# Nanobody variants against a VapC family toxin

The target was a type II toxin-antitoxin system VapC family toxin from Phyllobacteriaceae.

Target sequence: MKGFLVDTSVLSQIAPGRVSDAAAQWFRDNDGSLYLPVVALSEIRQGVARLERMGASRKAETLSLWFEETMAAFSDFLVPISARIALEAGALSDRANAIGKNPGYADILIAATALVSEMPVATRNLRHFKPLGIACLDPLSNVS

Starting nanobody, numbered sequentially along the chain: EVQLVESGGGLVQAGGSLRLSCVASGITIEDDSIAWYRQPPGNERDWVATIVEEFTNYADSVKGRFTVSRDNAKNTLYLQMNSLEPEDTATYYCWDGNSNIWGQGTLVTVSS

Structure prediction before any mutation:
Amino acid sequence: MKGFLVDTSVLSQIAPGRVSDAAAQWFRDNDGSLYLPVVALSEIRQGVARLERMGASRKAETLSLWFEETMAAFSDFLVPISARIALEAGALSDRANAIGKNPGYADILIAATALVSEMPVATRNLRHFKPLGIACLDPLSNVS
Amino acid sequence: EVQLVESGGGLVQAGGSLRLSCVASGITIEDDSIAWYRQPPGNERDWVATIVEEFTNYADSVKGRFTVSRDNAKNTLYLQMNSLEPEDTATYYCWDGNSNIWGQGTLVTVSS
């Protein structure tokens, strides 16, 4: 297997202020096989921008520094949105809408990235990806 | 304990068909993200097909030839493989995403 596409909900488990020992171990165990969709960068940047706007400058700086280190560590494992990924996102969105689901577009783009990259999504939010028909796991639900 | 046991592999001529089974215990496959992967000789495991809720997705190389399905009463995942080609020769594994457990695999050899 090529690896796992890691969403923001799993990546945040090793971010400042809430480091999970189980998550840290999972990241070590899968070193060299973890990929980040570029949409996750957008979600983290939004979080930093929100903290800045709310006046939480120290938290924003801490998160921003961690994010820069994370981008550097994953520099060869970032998965950009290709035209093929964008096309798959459109098809996935329509399939979800046809059965009355309206998933967030960030989740749709992550799912499309996973589908084209042929990787499962590692996520804390299985309910977001199951309706998109994407192979997924919660790495922290089976840490025993 | 979660276990996945694949069966149904074997030697088949090109153009032939096989049905693989994956019997699960310790989980309810209806609730899980579950998939087929394959490992060609000397290569990495490649994704083949996923079934989650009412949706299926397939790798481009198998679309139209392979069908994934499940029987919830038997807690069993199936892979119907038609129009087999020598390039389909691989060890086939089932994978449960919720537990991150692999089966032991079943070998499919497609002769020309």

All structures and binding changes were computed by a prediction model, and none was measured experimentally.

## 1. N98D

In CDR3 of the starting nanobody, the first reference, N98 made a backbone hydrogen bond to target S141. With aspartate there, computed binding went up. D98 formed a salt bridge with target K130, suggesting that a complementary charge suited this lysine. The variant became the reference.

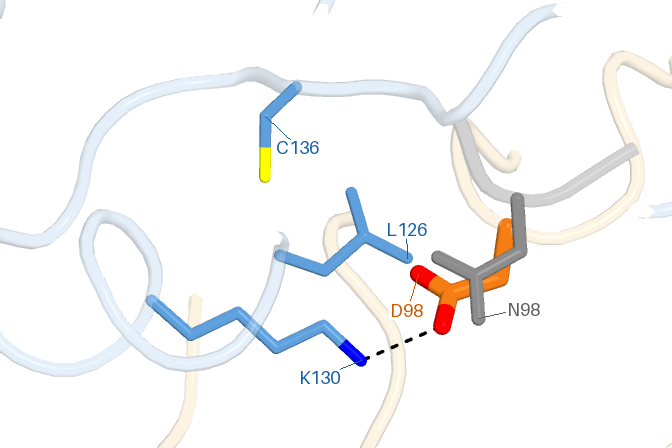
Close-up of N98D, with the old side chain in gray, the new one in orange and target L126, K130 and C136 in blue. Dashes in these pictures mark polar contacts in a single prediction; the text counts only contacts that most of the models share.

## 2. V52E

V52 in CDR2 lay against target K130 and G133. Mutation to glutamate made the modelled interface deteriorate sharply, and the variant was discarded. No reliable complex was predicted. Despite the nearby lysine, a longer, charged side chain probably fitted poorly so close to the target backbone.

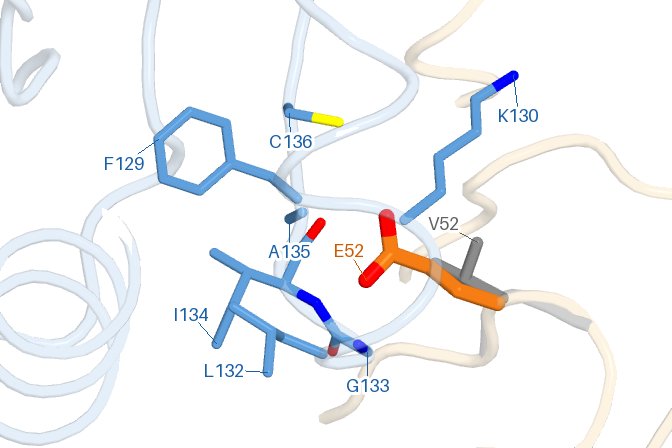
V52E overlaid on the reference pose, with target K130, G133 and I134.

## 3. F55D

The ring of F55, also in CDR2, rested on target R95, I99 and P131. Aspartate was expected to hurt binding severely and was not kept. The model could not place the variant with confidence, plausibly because a short carboxylate could not replace the ring's broad nonpolar surface.

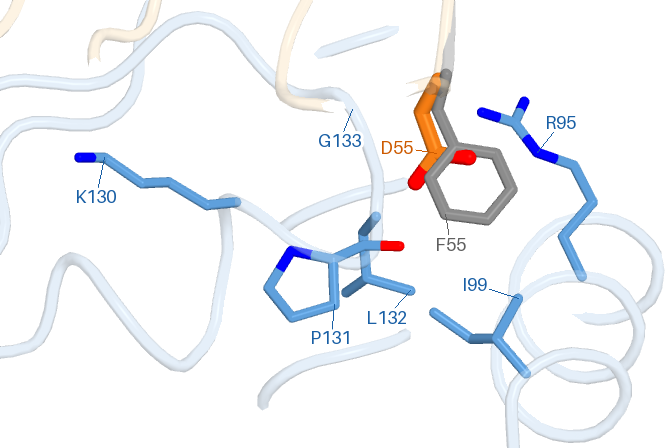
F55D overlaid on the reference pose, with target R95, I99 and P131.

## 4. S33K

S33 in CDR1 was hydrogen-bonded to the backbone of target C136. When lysine replaced it, computed binding fell steeply, so serine stayed. The binding mode became uncertain. Lysine may have been too long for the site, and would also have brought positive charge near target K130.

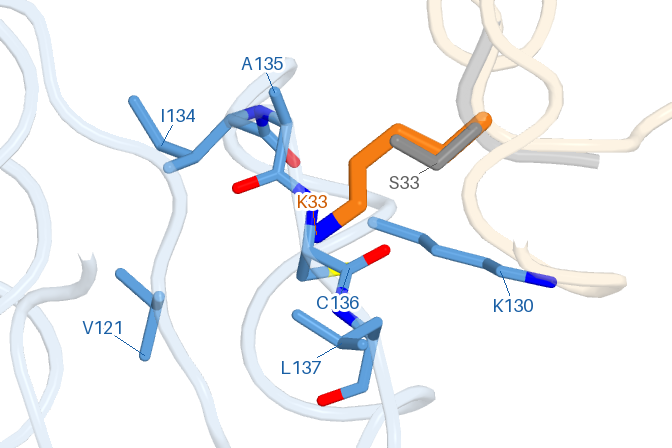
S33K overlaid on the reference pose, with target K130, A135 and C136.

## 5. G97M

G97 in CDR3 only grazed target C136 and L137. Methionine left computed binding essentially unchanged and was not adopted. M97 reached target A135, and nanobody F55 and W95 gained contacts, but the hydrogen bonds from nanobody D31 and S33 to target K130 and C136 disappeared. Gains and losses may have cancelled.

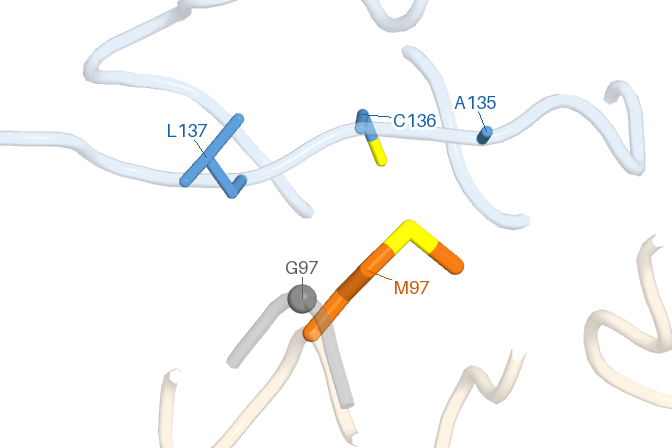
G97M with target A135, C136 and L137.

## 6. E53Q

E53 in CDR2 made marginal contact with target K130 and P131. With glutamine, the modelled interface was about as good as before, and the reference was retained. Q53 settled against K130. The acidic charge, which had formed no salt bridge, apparently contributed little.

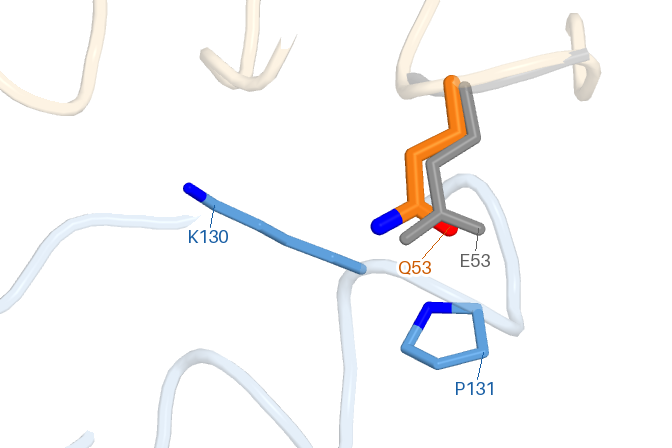
E53Q with target K130 and P131.

## 7. F55K

Lysine was tried in place of F55, whose ring contacted target R95, I99 and P131. Computed binding dropped sharply, and the mutation was rejected. As with aspartate, no dependable placement emerged. The failure of both charges suggested that this patch needed a nonpolar partner.

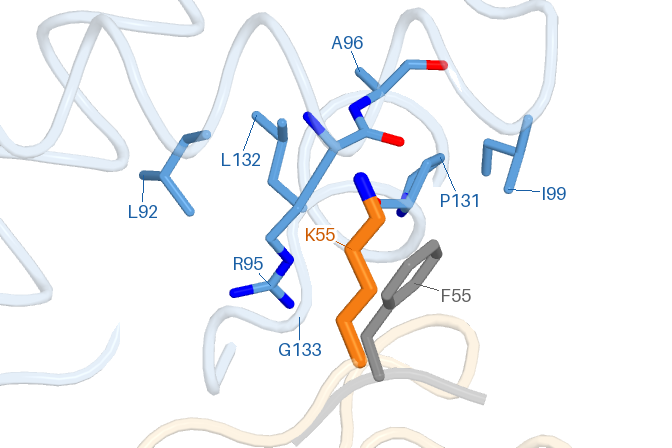
F55K overlaid on the reference pose, with target R95, I99 and P131.

## 8. S33R

Arginine replaced S33, the hydrogen-bond partner of the target C136 backbone. This was expected to hurt binding greatly and was not carried forward. The complex could not be modelled confidently. Together with the lysine result, this pointed to a site unsuited to long, basic side chains.

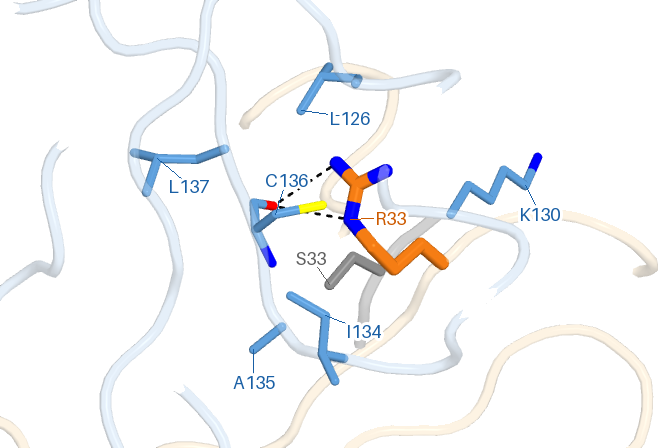
S33R with target K130, A135 and C136.

## 9. S33T

Threonine kept the hydroxyl with which S33 bonded to the target C136 backbone, while adding a methyl group. The modelled interface deteriorated markedly, and serine was again retained. T33 contacted target A135, but the hydrogen bond was gone. Even one extra methyl apparently disturbed the close fit.

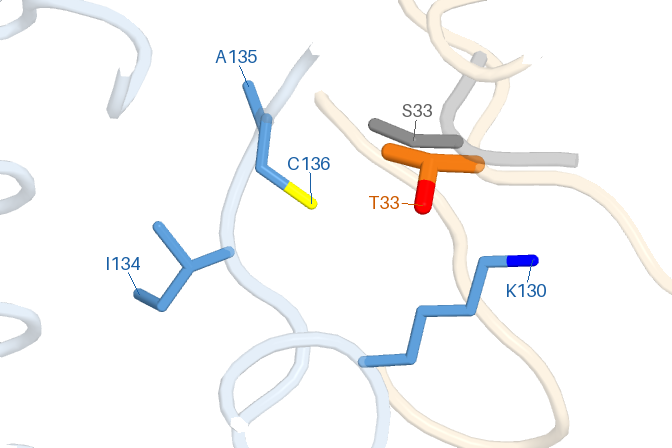
S33T with target A135 and C136.

## 10. T50M, V52E and W95Y

In the reference, T50 of CDR2 touched target A135, V52 touched target K130 and G133, and W95 of CDR3 touched target P120 and L137. Mutating them together sent computed binding far down, and none of the changes was kept. The predicted arrangement was unreliable. V52E had been damaging alone and may have sufficed, leaving the other mutations' effects unresolved.

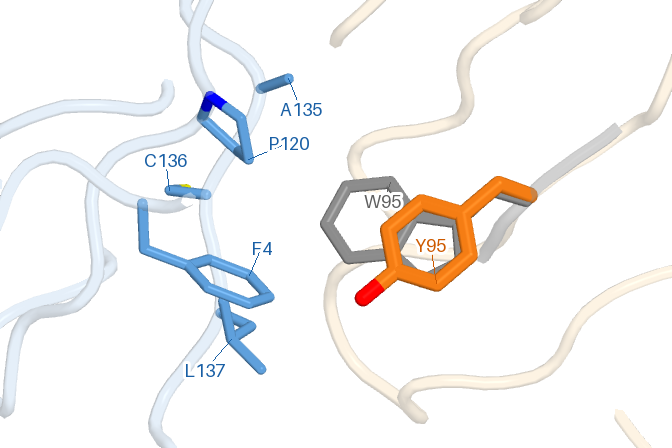
W95Y overlaid on the reference pose, with target P120, A135 and L137.

## 11. A35L

A35 in CDR1 scarcely reached target A135. Leucine caused a large fall in computed binding and was discarded. L35 did press against A135, but nanobody F55 lost target I99 and P131, and framework W47 lost target L115. Despite some new contacts, the added bulk seemed to shift the nanobody off its hydrophobic supports.

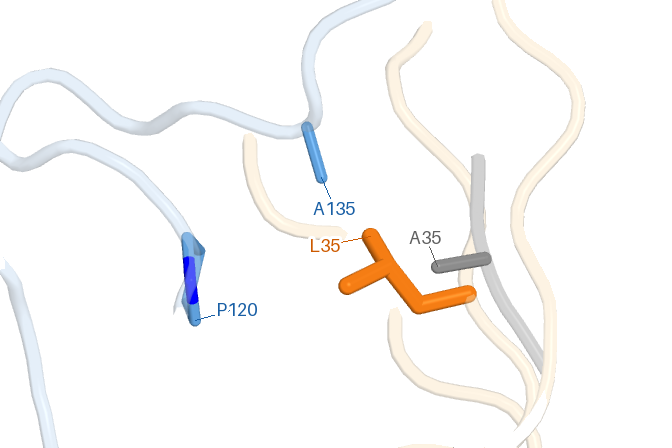
A35L with target P120 and A135.

## 12. T50V, N57D and D98S

Before these mutations, T50 contacted target A135, N57 of CDR2 contacted target L115 and hydrogen-bonded to the G133 backbone, and D98 paired with target K130. The combination was expected to hurt badly, so the reference stood. No credible binding mode was found. Losing the salt bridge and the N57 amide, a hydrogen-bond donor, could both have mattered, but the effects were not separable.

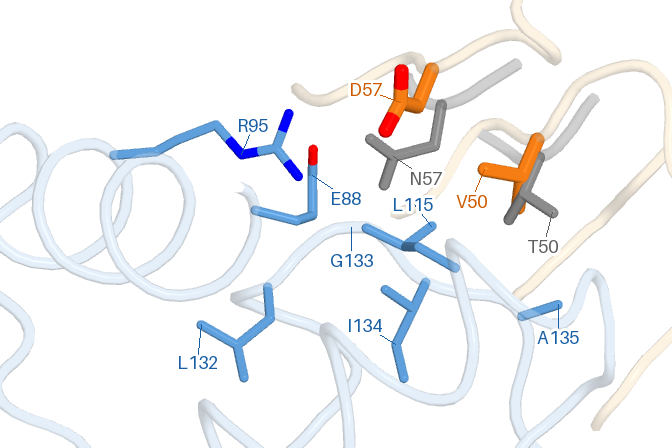
N57D and T50V with target L115, G133 and A135.

## 13. T50S

Serine removed a methyl group from T50, which sat against target A135. The modelled interface improved, and this variant became the reference. S50 itself hardly touched A135, but nanobody S33, V52 and F55 gained contacts with target C136, I134 and G133, respectively. Although the W47 contact with target L115 and the F55 contact with target P131 were lost, the smaller residue probably let its neighbors sit closer.

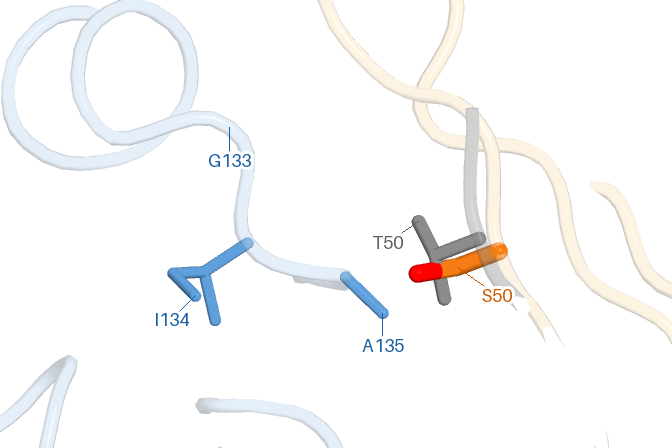
T50S with target G133, I134 and A135.

## 14. S50L

S50, only lightly in contact with target A135, was changed to leucine. Computed binding went down steeply, and serine was kept. The model gave no trustworthy complex. Given the benefit of shrinking threonine, leucine most likely demanded more room than was available.

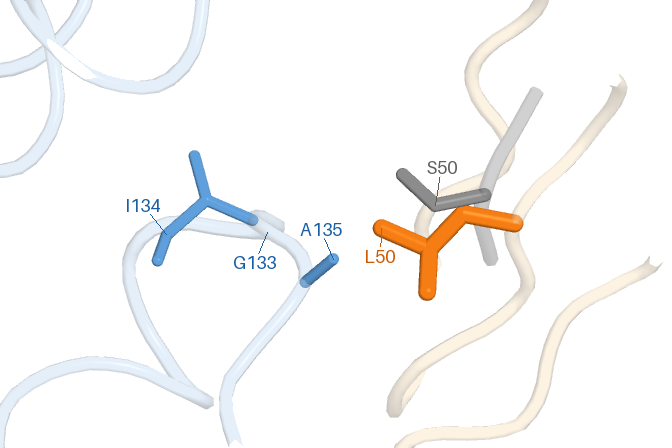
S50L with target G133, I134 and A135.

## 15. N57H

N57 hydrogen-bonded to target R95 and the G133 backbone, and leaned on target L115. Histidine made the modelled interface much worse and was rejected. H57 nevertheless preserved those interactions and added a hydrogen bond to the target L132 backbone, while nanobody D98 lost its backbone bond to target S141. These contacts did not explain so large a decline.

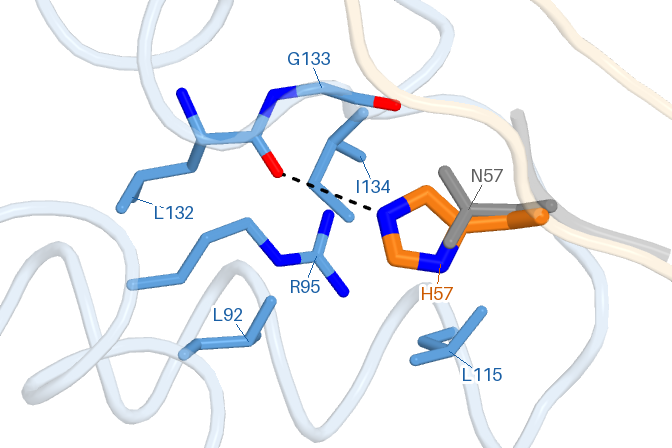
N57H with target R95, L115, L132 and G133.

## 16. D32N, S33A and V52G

D32 in CDR1 brushed target K130, S33 contacted target C136 and bonded to its backbone, and V52 lay on target K130, G133 and I134. With all three mutated, computed binding held about level, and the reference was retained. N32 and G52 made only slight contact, while A33 touched K130 and C136. Nanobody S50 and E53 gained hydrogen bonds to the backbone of target G133 and P131, perhaps offsetting the lost serine bond.

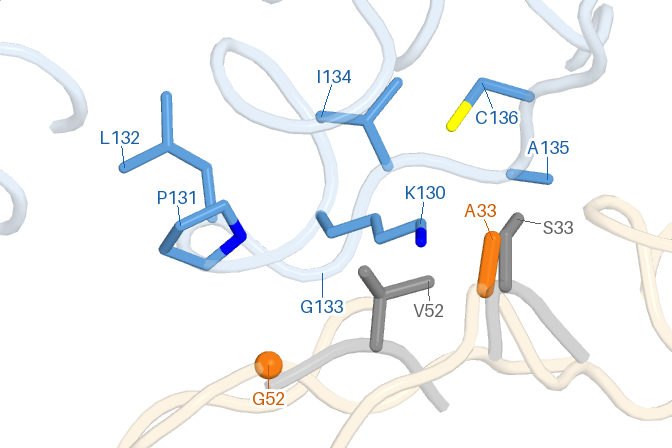
V52G and S33A with target K130, G133 and C136.

## 17. V52G, E53G and D98Q

V52 rested on target K130, G133 and I134, E53 touched K130, and D98 made a salt bridge to K130 and a backbone hydrogen bond to target S141. Together, the mutations raised computed binding, giving a new reference. The glycines barely met the target, whereas Q98 contacted target L126 and hydrogen-bonded to K130. Nanobody D32 took over the salt bridge, and S33 moved its hydrogen bond from the target C136 backbone to that of I134. A trimmed CDR2 may have allowed a closer fit, though no mutation could be credited individually.

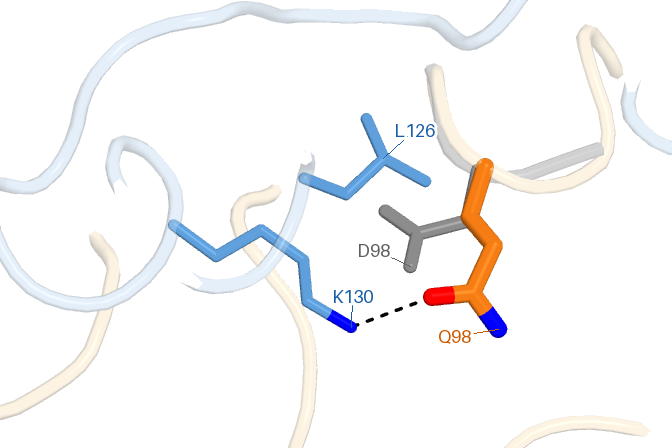
D98Q with target L126 and K130.

## 18. F55M

F55 now contacted target L92, R95, A96, I99 and L132. Methionine made no appreciable difference to computed binding, and phenylalanine was retained. M55 kept these contacts except L92. Unlike the charged replacements tried earlier, it probably supplied enough nonpolar surface to stand in for the ring.

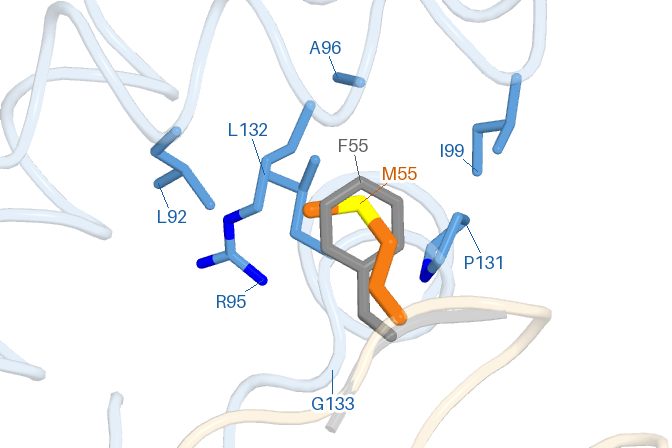
F55M with target L92, R95, A96, I99 and L132.

## Final design and target preferences

Variant 17 was the best overall, differing from the start by T50S, V52G, E53G and N98Q. Its interface was confidently modelled, and its predicted binding was far better.

Final sequence: EVQLVESGGGLVQAGGSLRLSCVASGITIEDDSIAWYRQPPGNERDWVASIGGEFTNYADSVKGRFTVSRDNAKNTLYLQMNSLEPEDTATYYCWDGQSNIWGQGTLVTVSS

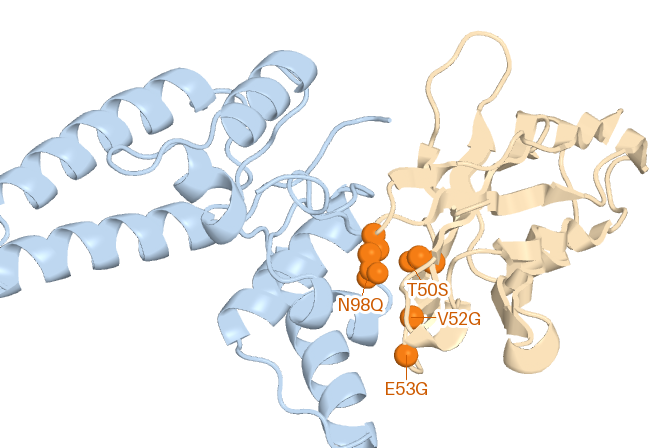
The final complex, with the target in pale blue, the nanobody in pale orange and side chains differing from the start as orange spheres.

The predictions favored a large nonpolar residue at nanobody position 55, covering the target patch around R95, A96, I99 and L132. They also favored acidic or polar partners for target K130, finally supplied by D32, Q98 and the D31 backbone. Asparagine was preferred at 57, where it bonded to target R95 and the L132 and G133 backbone. Nanobody W95, framework Y37, R45 and W102 around target M1, W47 on target L115, and the D60 salt bridge to target R84 also carried the interface, although none was tested alone.

Facing target residues 133 to 136, the predictions favored small side chains: serine at nanobody positions 33 and 50, alanine at 35 and, in combination with other mutations, glycine at 52. They argued against added bulk at 33, 35 and 50, glutamate at 52, histidine at 57 and either charge at 55.